A phenylalanine sits on a helix at one end of this binding site, next to an asparagine and near a proline. The target was a metallophosphoesterase from Cypionkella sp., and the binder a helical minibinder of 63 residues. Every structure and binding effect described here was predicted by computer, and none was measured.

Target sequence: MMQWFTADCHFGHFNVIPSCGRPFSDVAEMNAHMLDAYVARVLSGDDLWVLGDFAIAKTADGGRDVVRDIFRRIPGKKHLILGNHDLPWVKELGWESIDDFKEIKIEGRRVSLSHYPMLTFPGARHGAIQMFGHVHQNWRGSRNSVNVGVDVFDFRPVTLSEVLDRAKLLPVNAHWDEVEPGVTVDGPSISLG

Starting binder, the first baseline: RKLTKEEIQKLLNIADDYSEYLYEQLEIAKKTGRNPFYTEEELEQMIEEVEEYLDILEELYKQ

Structure prediction before any mutation:
């Protein structure tokens, strides 16, 4: 069973296309592309963590019904970490869980889930990683705190392994020495674990 | 005069922000039975109006 991470889908939302430079001509194309990408990766036994801003759609144009259908068609157990645009109708879609913040553990690694980027978080001194959204294409994150939004991951969900591979290419947080003094961001060399 | 795409996008942002605000106020009104400024019916009408403006702005932007 796999754990998948994503954020800032904005299903149904026209204005995200021009404002974030998304390579789609309209909402229907964007919705279909992302749905296909999610269905291609997430299996029925997996967990999908959506770190906020799942959908924005108008009441009157049928866009919410389209999003409800998309949600139903995405496989796996879907978990929501609340973003700033997740209105009540989004929270009512049938999520396995809804939280403002969540810490999970994957193969011994602590993972902090929030819609917003964090300068420090539980276990940061000991190799924990933070995943976030909100900032869209503007910032990929830092060595220990990674943007998992669709705008920086080709409009598809990602695994912890893929997040860690991205993190290796990212600079250290400019405030690391202030928030976690005396600890290198990469942690100790551990040939034993 | 004709609006530029940049101007239309700014108006879209304003209307999106206002729509979100109205939906939040409607939820408060439904849960508590009161809103200091507007009734549920007034909020629902204002939401319909802003969504019509969003439709217009989206069409203009697509040109």
């Amino acid at each position: 069973m796999m754990q998948w991470f994503t954020a800032d889908c904005h299903f149904g939302h026209f204005n995200v296309i021009p404002s974030c430079g998304r390579p789609f001509s309209d909402v229907a194309e964007m919705n279909a592309h992302m749905l296909d990408a999610y269905v291609a990766r997430v299996l029925s036994g997996d967990d999908l963590w959506v770190l906020g801003d799942f959908a924005i759609a108008k009441t009157a144009d049928g866009g919410r019904d389209v999003v409800r259908d998309i949600f139903r068609r995405i496989p796996g157990k879907k978990h929501l970490i609340l973003g700033n645009h997740d209105l009540p109708w989004v929270k009512e879609l049938g999520w396995e869980s809804i939280d403002d913040f969540k810490e999970i553990k994957i193969e011994g690694r602590r993972v902090s889930l929030s819609h917003y980027p964090m300068l420090t978080f539980p276990g940061a001194r000991h190799g924990a990683i933070q995943m976030f959204g909100h900032v869209h294409q503007n910032w990929r994150g830092s060595r220990n705190s990674v943007n998992v939004g669709v705008d920086v991951f080709d409009f598809r969900p990602v695994t912890l392994s893929e997040v860690l591979d991205r993190a290796k290419l990212l600079p250290v947080n400019a405030h690391w020495d202030e928030v976690e003094p005396g600890v290198t961001v990469d942690g100790p060399s551990i040939s034993l674990g | 005069r004709k609006l530029t795409k940049e101007e239309i996008q700014k108006l879209l942002n304003i209307a999106d922000d206002y729509s979100e605000y109205l939906y939040e106020q409607l939820e408060i009104a439904k849960k508590t039975g009161r809103n200091p400024f507007y009734t549920e019916e007034e909020l629902e009408q204002m939401i319909e109006e802003v969504e019509e403006y969003l439709d217009i702005l989206e069409e203009l932007y697509k040109q």

Target residues are always labelled as such, and all others belong to the binder. Positions 9 to 29 lay in its first helix, and 42 to 62 in its second.

Design 1 combined L12M, Y23F, I56E and E58Y. L12 had packed against target F14 and N15, while Y23 hydrogen-bonded to target T59 and R64 and touched target L87. E58 lay against target F14 and formed a salt bridge with target K58; I56 had no steady partner. The set was predicted to be harmful. No reliable binding mode emerged, perhaps because a hydroxyl and a salt bridge were removed together.

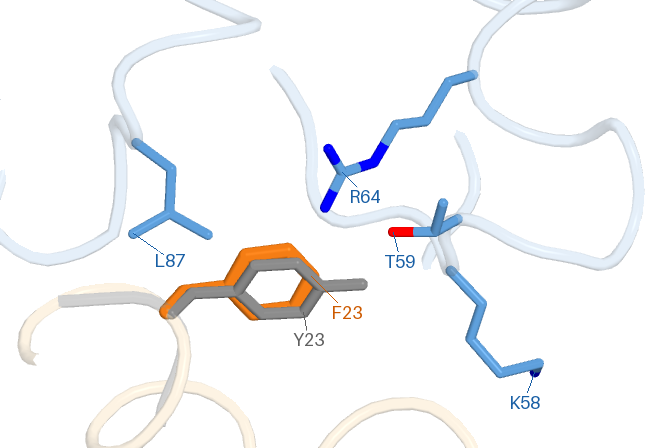
Y23F overlaid on the baseline pose near target T59, R64 and L87, with the old side chain gray, the new orange and the target blue. Here and below, any dashes link polar atoms that lie close in one sampled model; only those that persist from model to model count as bonds in the text.

Design 2 made L12D, N13L, E58N and Y61A. N13 had hydrogen-bonded to target N15, and the other three all touched target F14, with Y61 also reaching target P18. The calculation strongly disfavored it. Its placement was uncertain, but smaller or more polar side chains probably covered the aromatic ring poorly.

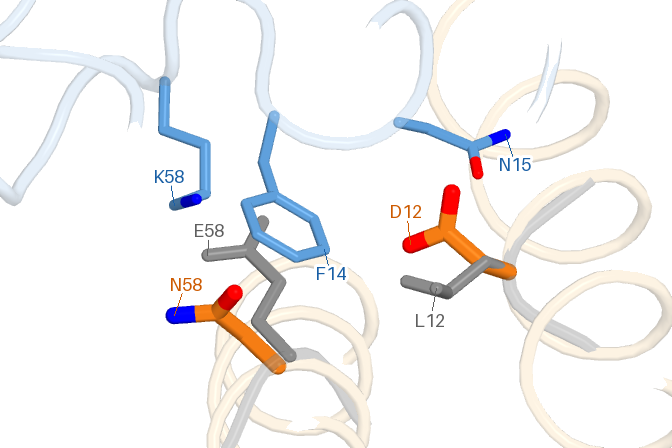
E58N and L12D overlaid on the baseline pose near target F14, N15 and K58.

In design 3, Q9R, E20D, Y23S and E58K changed residues touching target P18, H85, T59 and K58, respectively. It was far inferior by the score and had no dependable pose. Shortened side chains may have fallen short of their partners, and the new lysine may have repelled target K58.

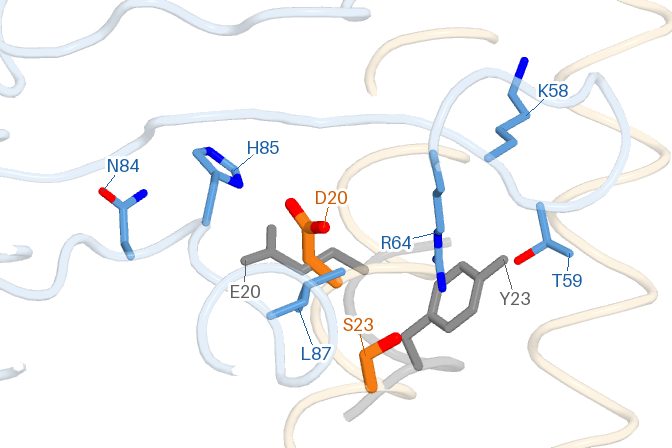
Y23S and E20D near target T59, R64, H85 and L87.

Design 4 paired L12M, at the contact with target F14 and N15, with N13T, at a hydrogen bond to target N15. The pair was predicted to be helpful and entered the baseline. Both contacts survived, and Q9 gained a hydrogen bond to target N15 while D16 lost one. Flexible methionine may have fitted the ring better, though neither edit was tested alone.

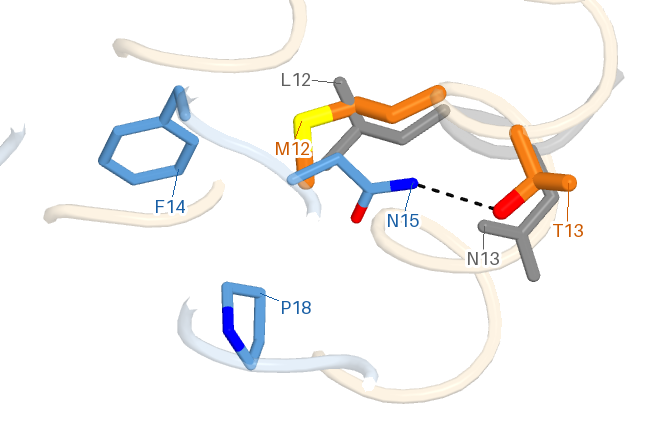
L12M and N13T near target F14, N15 and P18.

Design 5 carried D16G, E20D, E58L and Y61T. D16 and E20 had hydrogen-bonded to target H13 and H85, respectively, while E58 and Y61 flanked target F14. By the score it fell far below the baseline. No convincing complex formed, plausibly because polar contacts were weakened and glycine loosened the helix.

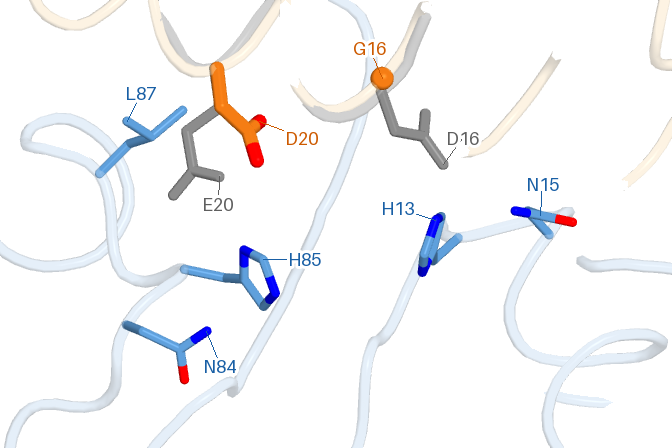
E20D and D16G overlaid on the baseline pose near target H13, N15 and H85.

Design 6 introduced D16E, E49D, L54I and D55S. D16 had bonded to target H13, and E49 had no regular contact. L54 packed on target K58, and D55 formed a salt bridge with it, close to the like charge of target D61. The calculation favored this design, which became the baseline. E16 now packed against and hydrogen-bonded to both target H13 and N15, I54 kept its contact, and S55 only grazed target K58. Longer reach at 16 and less repulsion at 55 may have outweighed the lost salt bridge.

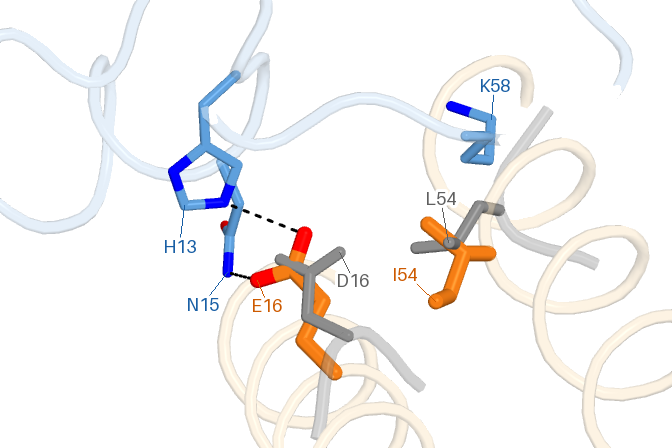
D16E and L54I near target H13, N15 and K58.

The edits in design 7 were Q9E, M12L, Y23K and E51F. Q9 had touched target N15, P18 and S19, M12 target F14, and Y23 target R64, while E51 hydrogen-bonded to the side chain and backbone of target T59. They were predicted to be very harmful. The pose was unresolved, but phenylalanine could not have replaced those bonds, and lysine may have repelled the arginine.

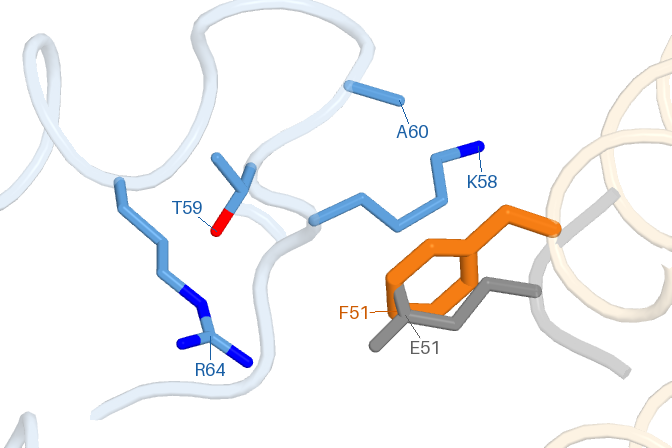
E51F near target K58, T59, A60 and R64.

Design 8 used Q9L, E51K, Y61W and K62R. Q9 and Y61 had met target P18, K62 target F14, and E51 target K58 and T59. It was heavily disfavored by the calculation and could not be placed reliably. A positive charge beside target K58 was one possible cause, and a bulkier ring at 61 another.

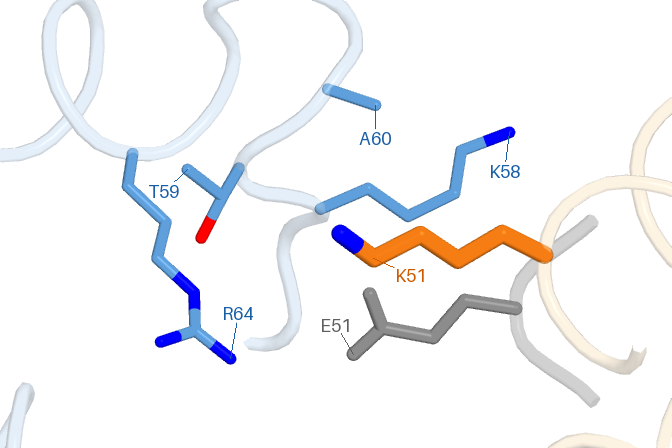
E51K near target K58, T59 and A60.

Design 9 brought together T13D, E16D, Y23E and A29L. T13 and E16 had bonded to target N15, and Y23 to target T59 and R64; A29 had no steady contact. The result was inferior by the score. E23 formed a salt bridge with target R64, and both aspartates made hydrogen bonds, but D16 no longer packed on target H13 and N15, and Q9 lost its bond to the latter. A looser fit around the asparagine may have been responsible.

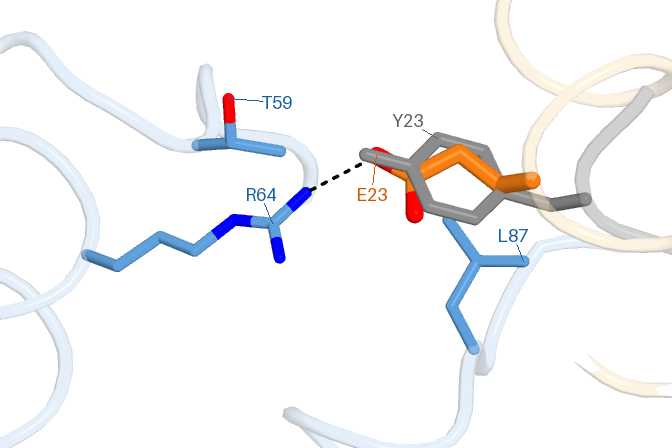
Y23E near target T59, R64 and L87.

Design 10 joined E16H, at the contact with target H13 and N15, to Y61P, at the contact with target F14 and P18. The predicted harm was large, and no trustworthy pose remained. Proline probably disturbed the helix while removing an aromatic contact, although histidine may have contributed.

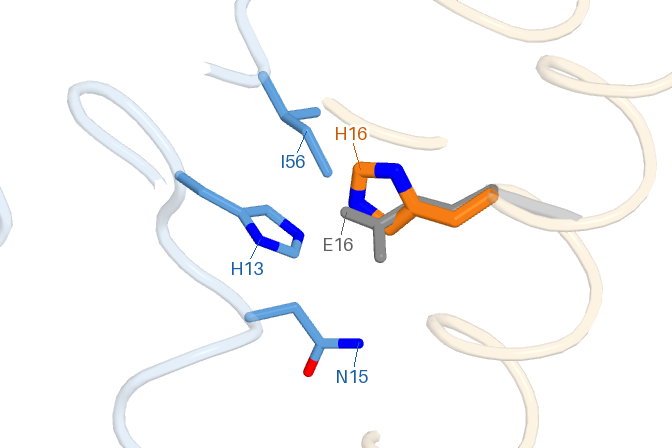
E16H overlaid on the baseline pose near target H13 and N15.

Design 11 made M12Y, beside target F14 and N15, and Y23V, where tyrosine had spanned target T59, R64 and L87. The calculation disfavored it by a wide margin. Y12 still packed, but Q9 and E16 lost their bonds to target N15, and V23 merely brushed target L87. Tyrosine may have crowded the asparagine, and valine offered nothing polar to the arginine.

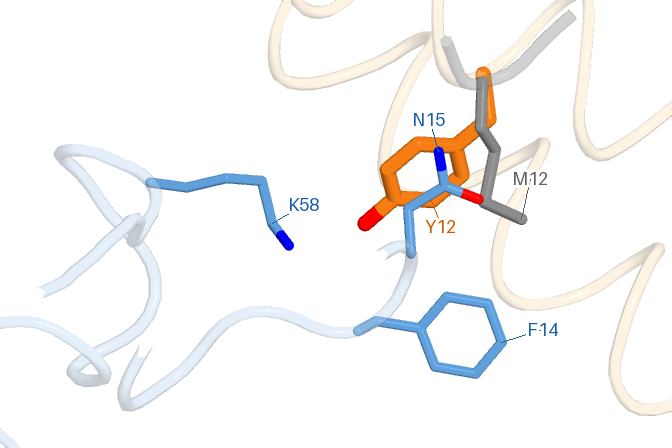
M12Y near target F14 and N15.

Design 12 comprised Q9L, Y23E, E27H and E42S. Q9 had contacted target N15, P18 and S19, and Y23 target T59, R64 and L87. E27 had scarcely reached target P88 and K91, and E42 had no steady partner. Superior by the score, it became the baseline. L9 and H27 packed on target P18 and P88, respectively, E23 paired with target R64, and E20 and E24 gained packing on target L87. Leucine and a histidine ring plausibly suited the nonpolar prolines. Q9L and Y23E had each appeared in a disfavored design, so context evidently mattered.

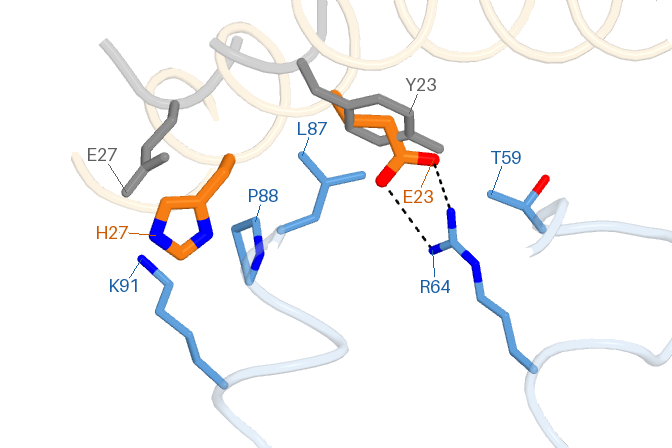
Y23E and E27H near target R64, L87 and P88.

Design 13 coupled E16D, at target H13 and N15, with I54K, where isoleucine had rested on target K58. These edits were predicted to be harmful. D16 kept the hydrogen bonds but lost the packing, as in design 9, suggesting that length mattered. K54 still packed on target K58, possibly at the cost of charge repulsion.

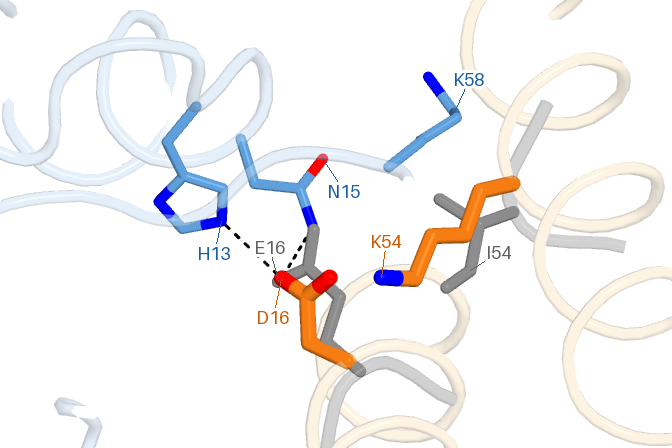
E16D and I54K near target H13, N15 and K58.

Design 14 contained M12F, E23P, E58I and K62F. E23 had paired with target R64 and E58 with target K58, while M12, E58 and K62 touched target F14. It proved greatly inferior by the score, with no clear binding mode. Removing both salt bridges and putting proline in a helix were likely liabilities.

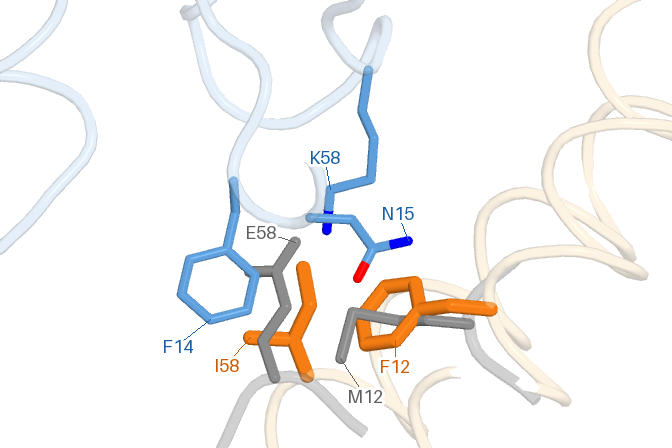
M12F and E58I near target F14, N15 and K58.

Design 15 applied E16V, E23Y, E58K and Y61H. The old residues had engaged target H13, R64, K58 and F14, respectively. The calculation came out strongly against it and gave no credible pose. Tyrosine at 23 had served in earlier baselines, so suspicion fell more on the other edits, including the nonpolar valine and the charge reversal.

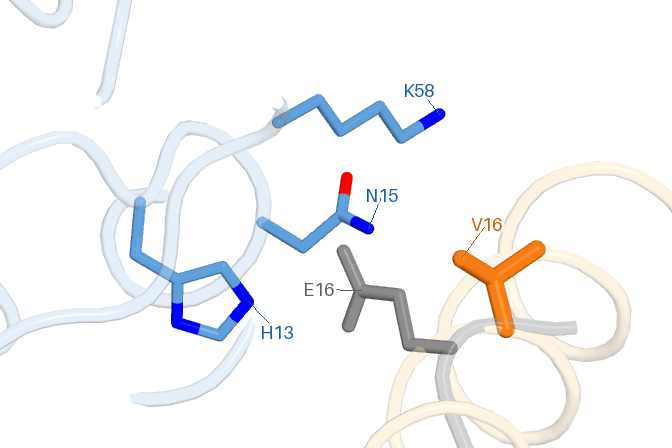
E16V near target H13 and N15.

Design 12 was the best overall, far superior to the start by the score and with a confidently predicted interface. It carried the edits of designs 4, 6 and 12.

Final binder: RKLTKEEILKLMTIAEDYSEYLEEQLHIAKKTGRNPFYTEESLEQMIEDVEEYISILEELYKQ

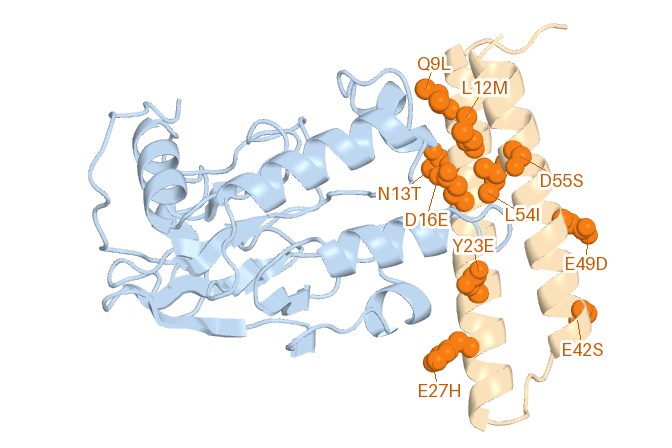
The final complex, with the target pale blue, the binder pale orange and side chains changed from the start as orange spheres.

Because edits came in groups, the lessons for single positions remain inferences. The predictions favored surrounding target F14 with M12, E58, Y61 and K62, and covering the two target prolines with L9 and H27. They favored a small hydrogen-bonding residue at 13 for target N15, and long acidic side chains along the site: E16 for target H13 and N15, E20 for target H85, E51 for target T59 and E58 for target K58, with nonpolar I54 against that lysine. Position 23 accepted tyrosine or glutamate, both able to reach target R64 and L87. The predictions argued against designs with shorter side chains at 16 or 20, aromatic rings at 12, lysines facing target K58 or R64, proline or glycine within the helices, or any of the replacements tried for E51, E58 and Y61.